Researcher: The target is the phage gp6-like head-tail connector protein from Betaproteobacteria: MPLISMDLALAHLRAESGDEDILIRLYADAAVQAVCDYTERQFYPDQAQLDAAMLAGTAGDAPKVATASVLAAALLMLGHLYANREDTVVGVSVAELPMGAKSLLSSYRVGMGA

The starting nanobody, numbered sequentially along its chain, is: QVQLQESGGGLVQAGGSLRLSCAASGSTSSISSYGWYRQAPGKLRELVAAIYSDGSTYYADSVKGRFTISRDNAKNTVYLQMNSLKAEDTAVYYCNAIATLGGYFYDYWGQGTQVTVSS

Here is the predicted structure of the unmutated complex.
């Protein structure tokens, strides 16, 4: 189960299911990964999925069940990526977690100097 | 930095097959997912196949059952196997890689490879 369900992603973006579903799923996945990288933690949607990852040895660093704040931060990043989806360049484009998302994640940045 | 190099495009008869490759080089350990986009003349670019961070794959309805995305992590290469090609598959195909690191999202693009399907 992904942390951001497709229904939740569509609701957040005020989008309807259609041609962009594959892209919205990709951005939702990327948003969650960005949150996990920023916090140096792996987040899971519920305890059952966390327990399964722990058993399989794939839980990653400092694994936690995601709180509402973590989910909200990922949704803010999803919104940012979706709003800027038209920017295409050969090479690379870079986006940072929005400041509101960083604020929601501040309690998870143990030892990071922020 | 990640650099992406597509290959495998060309001219093919309708009903035929092509396999596109995308070799990733540089700091590839941060790459979580890949996508293949295409853009036909006069149309918006569209994502047609993706392989997500958990290894699951998704396809646009227009290519489902005909296209297969896969990755070889040892070679840092992603593939698009295109079967039963149709004229409407004619487009420039772009490889995309997504990396996440340190609170940043990196969206890498190749230069594209032309696929032309003749009747």
């Amino acid at each position: 189960m992904p942390l951001i369900s497709m229904d939740l992603a569509l609701a957040h973006l005020r989008a309807e299911s259609g041609d962009e579903d594959i892209l919205i799923r990709l951005y939702a996945d990327a948003a969650v990964q960005a949150v996990c990288d920023y916090t140096e933690r792996q987040f899971y949607p519920d305890q059952a999925q966390l327990d399964a990852a722990m058993l399989a040895g794939t839980a990653g660093d400092a694994p936690k069940v995601a709180t509402a704040s973590v989910l909200a931060a990922a949704l803010l990043m999803l919104g940012h990526l979706y709003a800027n989806r038209e920017d295409t360049v050969v090479g690379v484009s870079v986006a940072e977690l929005p400041m509101g998302a960083k604020s929601l994640l501040s309690s998870y940045r143990v030892g990071m100097g922020a | 930095q990640v650099q992406l190099q597509e290959s495998g495009g060309g001219l093919v008869q309708a009903g035929g097959s092509l396999r596109l490759s995308c070799a990733a080089s540089g700091s590839t350990s941060s790459i979580s997912s890949y996508g293949w986009y295409r853009q036909a003349p006069g149309k918006l670019r569209e994502l047609v196949a993706a392989i997500y961070s958990d290894g699951s794959t998704y396809y646009a309805d227009s290519v489902k059952g005909r296209f297969t995305i896969s990755r070889d992590n040892a070679k840092n290469t992603v593939y698009l196997q295109m079967n039963s090609l149709k004229a409407e598959d004619t487009a420039v195909y772009y490889c995309n890689a997504i990396a996440t690191l340190g609170g940043y999202f990196y969206d890498y693009w190749g230069q594209g490879t032309q696929v032309t399907v003749s009747s």

Modeller: Every structure and outcome here comes from computer prediction, with nothing measured in a lab.

Researcher: What does Y104->V do in the binder's CDR3?

Modeller: It is predicted to destabilize the complex severely. Y104 lies against V94 and E96 on a target strand, whereas the variant has no reliable placement on the target. Valine is probably too short to cover both residues as the ring does. The starting design remains the parent sequence.

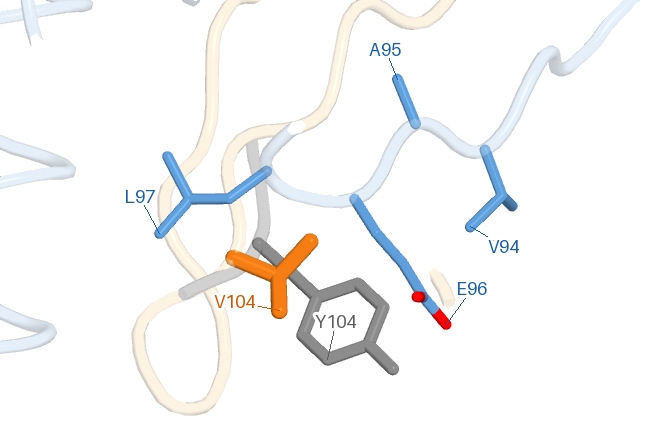
Y104->V near target V94, A95, E96 and L97, with the old side chain gray, the new one orange and target residues blue. The close-ups each come from a single predicted structure, whose polar contacts are dashed; the text counts only contacts that most of the models share.

Researcher: And D107->V, further along CDR3?

Modeller: That comes out far behind in the prediction. D107 makes a backbone-to-backbone hydrogen bond with target S93. Valine could in principle make the same bond, yet the variant finds no dependable binding mode, so the contacts don't explain the loss. D107 stays.

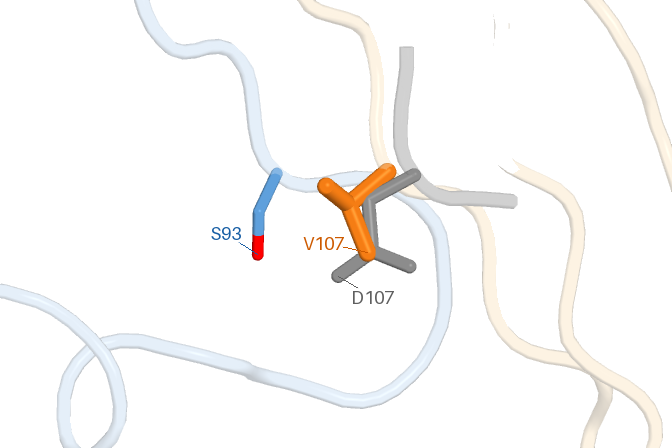
D107->V beside target S93.

Researcher: What about G103->D in the same loop?

Modeller: The change is predicted to be harmful. The backbone of G103 hydrogen-bonds to that of target L97, just past the strand, and with aspartate the docking becomes uncertain. Glycine allows backbone angles that other residues adopt poorly, which may matter here. It is kept.

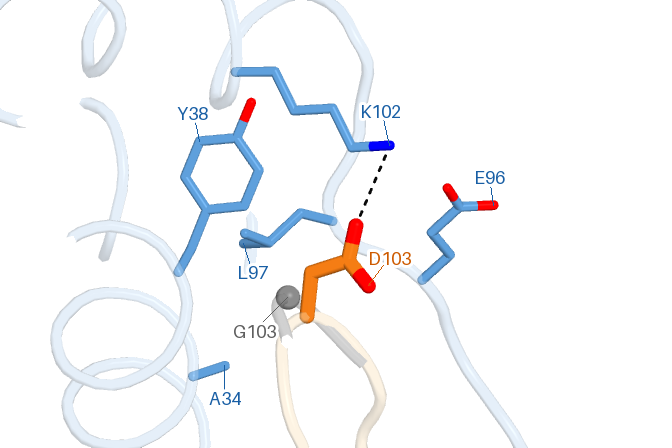
G103->D among target A34, Y38, E96, L97 and K102.

Researcher: How does its neighbour respond to G102->P?

Modeller: This variant comes out behind the parent sequence. G102 only grazes the target's helical residues D37 and Y38, and the proline version cannot be placed with confidence. With so little contact to lose, the cause may be the loop's shape, since proline restricts the backbone and removes its amide hydrogen.

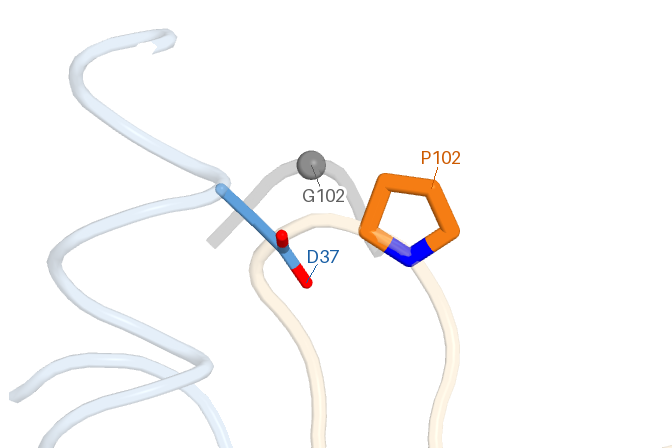
G102->P next to target D37.

Researcher: Take Y106->D, also in CDR3.

Modeller: A large destabilization is predicted. Y106 rests on target V94, and no trustworthy complex emerges with aspartate. A short, charged side chain is a poor partner for a hydrocarbon surface, which likely accounts for the loss. The tyrosine stays.

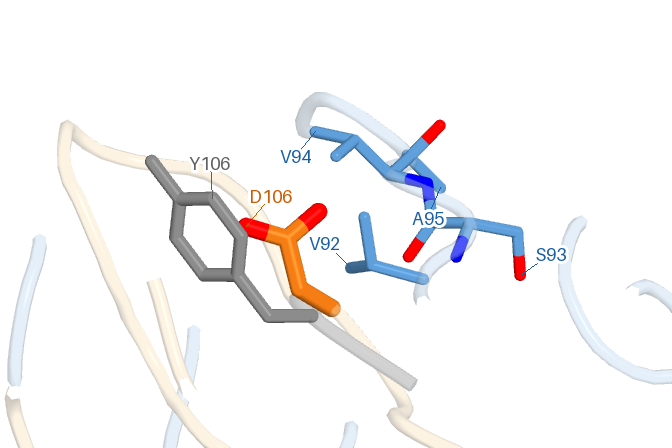
Y106->D laid onto the parent sequence's pose, with target V92, S93, V94 and A95.

Researcher: What happens with I98->W, near the start of CDR3?

Modeller: It is predicted to be very harmful. I98 fits against L26 and A30, one turn apart on a target helix, while the variant's position is unresolved. Tryptophan is also hydrophobic, but its broad, rigid ring may not fit a space that suits isoleucine.

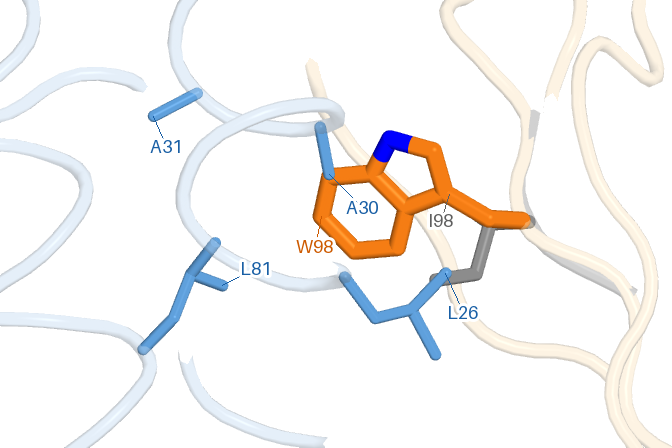
I98->W laid onto the parent sequence's pose, with target L26, A30, A31 and L81.

Researcher: Back at binder position 104, how does Y104->D fare?

Modeller: It falls far behind in the prediction. The tyrosine's contact with target V94 and E96 again gives way to an uncertain arrangement. Aspartate might be repelled by E96, but neutral valine also does badly, so the simpler inference is that both lack the ring's wide surface.

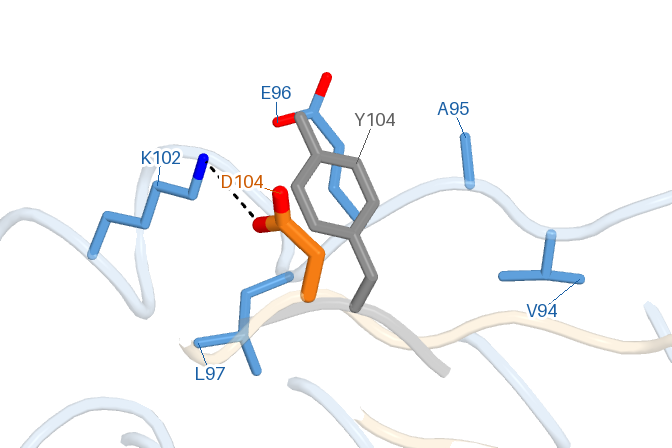
Y104->D near target V94, A95, E96, L97 and K102.

Researcher: Moving to CDR1, what does S33->G do?

Modeller: The complex is predicted to be strongly destabilized. Binder S33 makes only glancing contact with target L26 and D29, yet with glycine there is no convincing docked structure. Those contacts don't account for so large an effect, though added flexibility in CDR1 could contribute. Serine is retained.

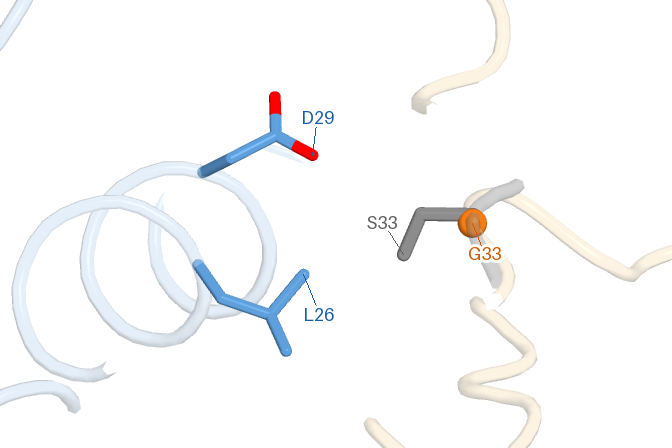
S33->G laid onto the parent sequence's pose, with target L26 and D29.

Researcher: And G102->F in CDR3?

Modeller: It is predicted to be harmful. Glycine just brushes target D37 and Y38, and phenylalanine leaves the binding mode in doubt. Since proline also loses ground, this spot may need glycine's small size or its backbone freedom.

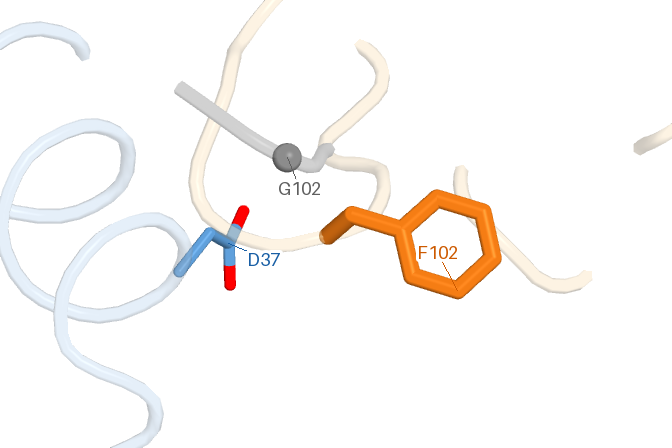
G102->F laid onto the parent sequence's pose, with target D37.

Researcher: In CDR2, what is the effect of Y52->H?

Modeller: The prediction puts it behind the parent sequence. Y52 lies over target R25 and L26 and hydrogen-bonds to the backbone of I22, but the histidine variant has no settled position. The smaller, more polar ring presumably covers less of the helix and cannot reach as far. Y52 stays.

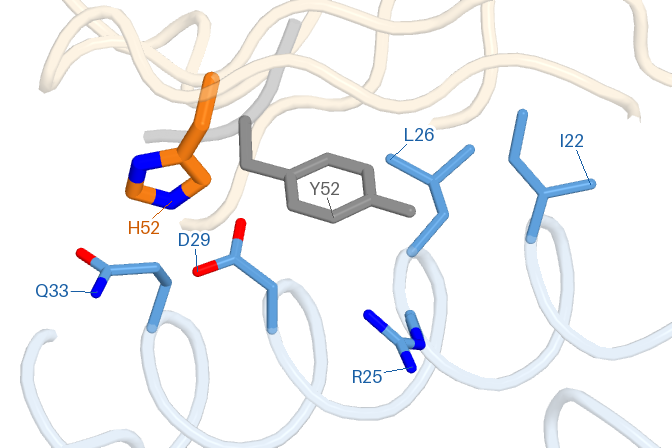
Y52->H laid onto the parent sequence's pose, with target I22, R25, L26, D29 and Q33.

Researcher: What about I98->H in CDR3?

Modeller: That is predicted to destabilize the complex greatly. Isoleucine's packing against target L26 and A30 is replaced by no reliable arrangement. Histidine and tryptophan are both flat rings with a polar nitrogen, so this patch appears to prefer a compact, purely nonpolar side chain.

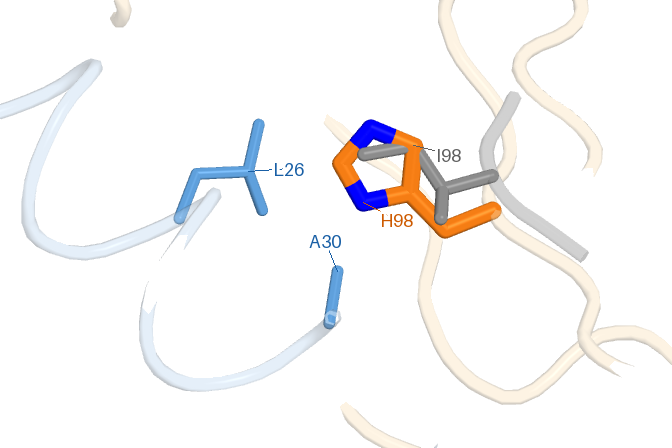
I98->H beside target L26 and A30.

Researcher: How does F105->A do, in the middle of CDR3?

Modeller: It comes out behind in the prediction. F105 reaches among target A30, M77, L81 and A95, and its backbone hydrogen-bonds with that of A95. The alanine variant is not confidently docked. A lone methyl group would probably leave this hydrophobic pocket mostly empty.

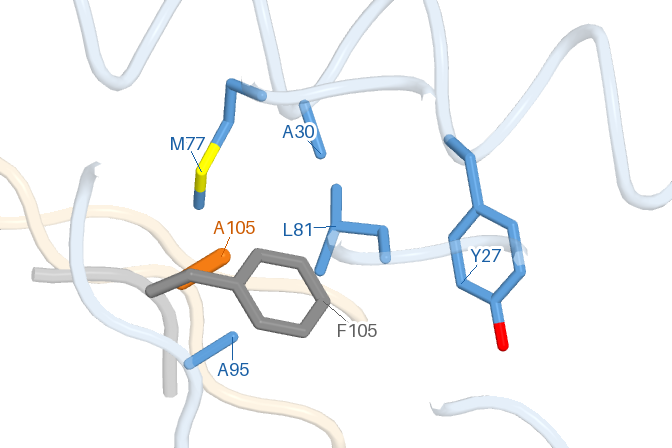
F105->A among target Y27, A30, M77, L81 and A95.

Researcher: And F105->H?

Modeller: Histidine is predicted to be highly harmful. The phenylalanine's contacts with target A30, M77, L81 and A95 give way to another unresolved complex. Keeping a ring is not enough, likely because histidine's nitrogens need hydrogen-bond partners that these nonpolar side chains cannot supply. The parent sequence is still the starting design.

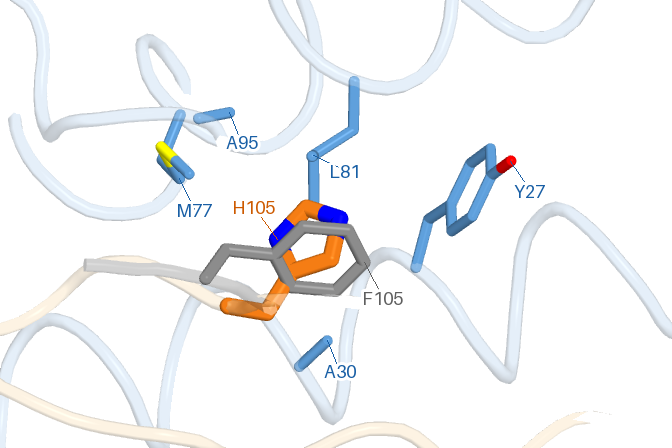
F105->H laid onto the parent sequence's pose, with target Y27, A30, M77, L81 and A95.

Researcher: What does Y58->D do in CDR2?

Modeller: It is predicted to stabilize the complex substantially. Y58 leans on target I22 and R25, while D58 keeps the I22 contact and forms a salt bridge with R25. Binder S56 gains a hydrogen bond to R25 too, and binder Y52 and F105 pick up contacts with target D29 and Y27, respectively.

Some packing is lost, between binder L47 and target L26, binder A50 and target I22, and binder I98 and target A30. Giving the positive arginine a negative partner plausibly outweighs that. This variant becomes the parent sequence.

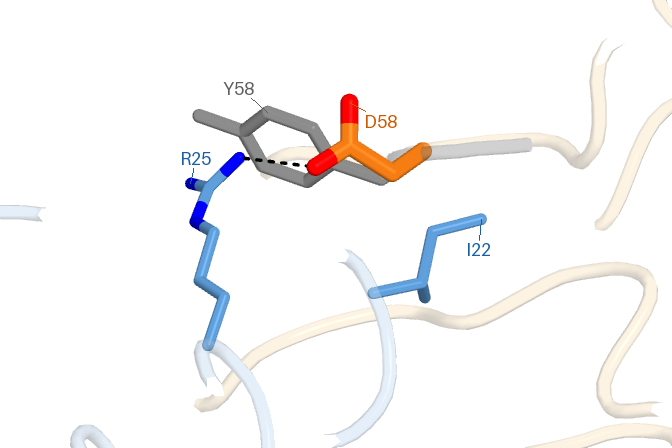
Y58->D beside target I22 and R25.

Researcher: With D58 in place, how does S33->W fare in CDR1?

Modeller: It comes out behind the new parent sequence in the prediction. Where serine hardly meets target L26 and D29, tryptophan presses against both and against A30. However, binder S53 loses its backbone and side-chain hydrogen bonds to D29, and binder Y52 loses contact with D29 as well. The added bulk seems to displace CDR2 interactions worth more than the new packing, so serine stays.

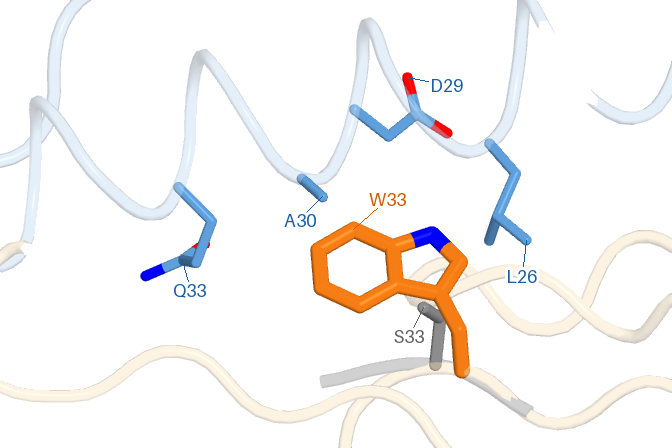
S33->W near target L26, D29, A30 and Q33.

Researcher: What about D58->T in CDR2?

Modeller: It is predicted to be harmful. Threonine still touches target I22, but the salt bridge to R25 is gone, and a new hydrogen bond from the backbone of binder G103 to target D37 does not make up the difference. Threonine is close to aspartate in size, which suggests that the charge is what matters. D58 is kept.

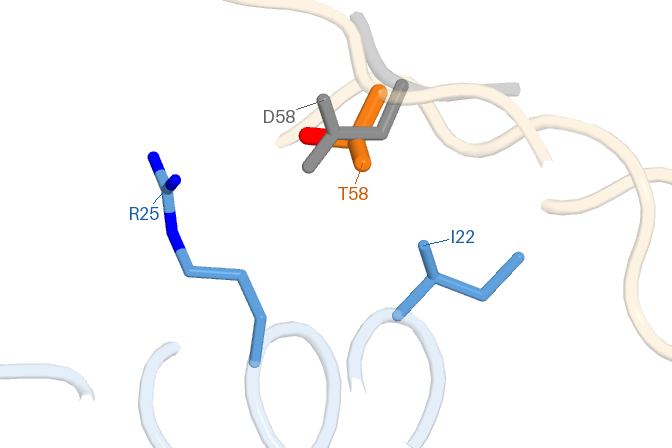
D58->T beside target I22 and R25.

Researcher: And F105->I in CDR3?

Modeller: This change is predicted to be helpful. Isoleucine keeps the packing against target A30, M77 and L81 and the backbone bond with A95. It gives up the ring's packing on Y27 and A95 and gains A34. Meanwhile, binder I98 regains target A30, and binder S32 now meets target Q33.

Taken with alanine and histidine, this suggests that the pocket needs nonpolar bulk but not an aromatic ring, and that a branched chain may seat the loop better. I105 joins D58 in the parent sequence.

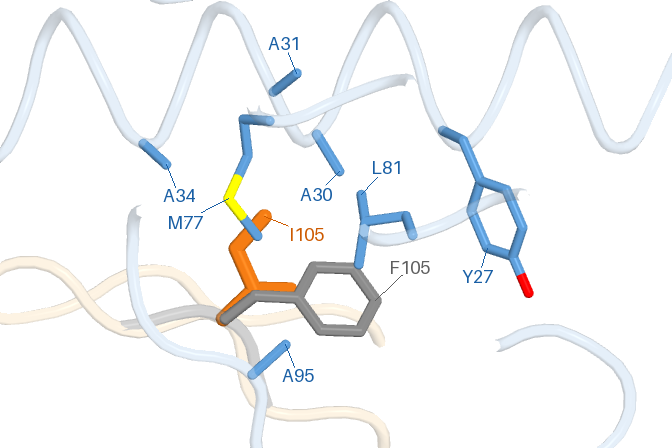
F105->I among target Y27, A30, A31, A34, M77, L81 and A95.

Researcher: What does S33->R do in CDR1?

Modeller: It comes out far behind in the prediction. Serine sits at the fringe of target L26 and D29, whereas with arginine the nanobody docks differently, R33 touching target Q47 and forming a salt bridge with D51. The long side chain may not fit the original interface, and a salt bridge elsewhere does not compensate. The change is not kept.

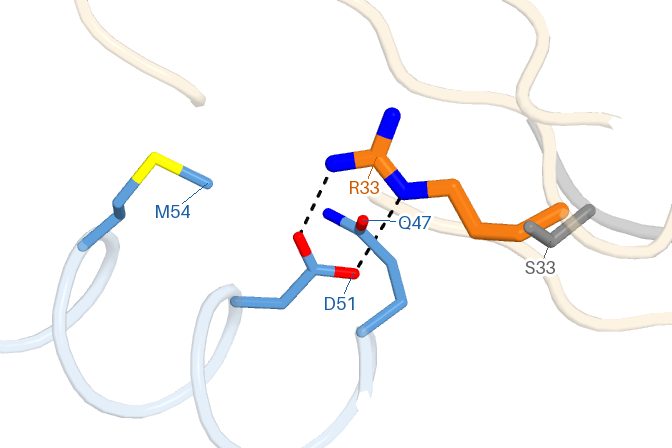
S33->R with the parent binder laid onto the variant's pose, near target Q47, D51 and M54.

Researcher: Which design is best overall?

Modeller: The one with Y58->D + F105->I, which comes out far ahead of the start in the prediction, although its modelled interface is only moderately confident. Its sequence is: QVQLQESGGGLVQAGGSLRLSCAASGSTSSISSYGWYRQAPGKLRELVAAIYSDGSTDYADSVKGRFTISRDNAKNTVYLQMNSLKAEDTAVYYCNAIATLGGYIYDYWGQGTQVTVSS

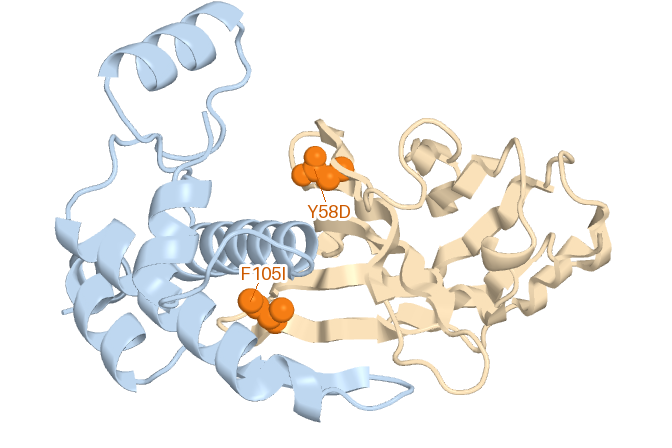
The whole final complex, with the target pale blue, the binder pale orange and the side chains that differ from the start as orange spheres.

Researcher: What does this target want from a binder?

Modeller: The predictions favor a CDR3 that runs alongside the target's strand, with binder G103, I105, D107 and framework W109 bonding backbone to backbone with target L97, A95, S93 and G91. They favor tyrosines at 104 and 106 to cover target V94, and branched, nonpolar side chains at 98 and 105 for the surface formed by target L26, A30, A34, M77 and L81.

Along the target helix, they favor a negative charge at binder 58 facing R25, tyrosine at 52 over R25 and L26, and serines at 53 and 56 hydrogen-bonding to D29 and R25.

They disfavor histidine at binder 52, 98 or 105, tryptophan at 98, alanine at 105, and short replacements for the tyrosines at 104 and 106. Binder G102, G103, D107 and S33 are best left alone, since every change tried there is predicted to do harm, even where the original side chain makes little or no contact.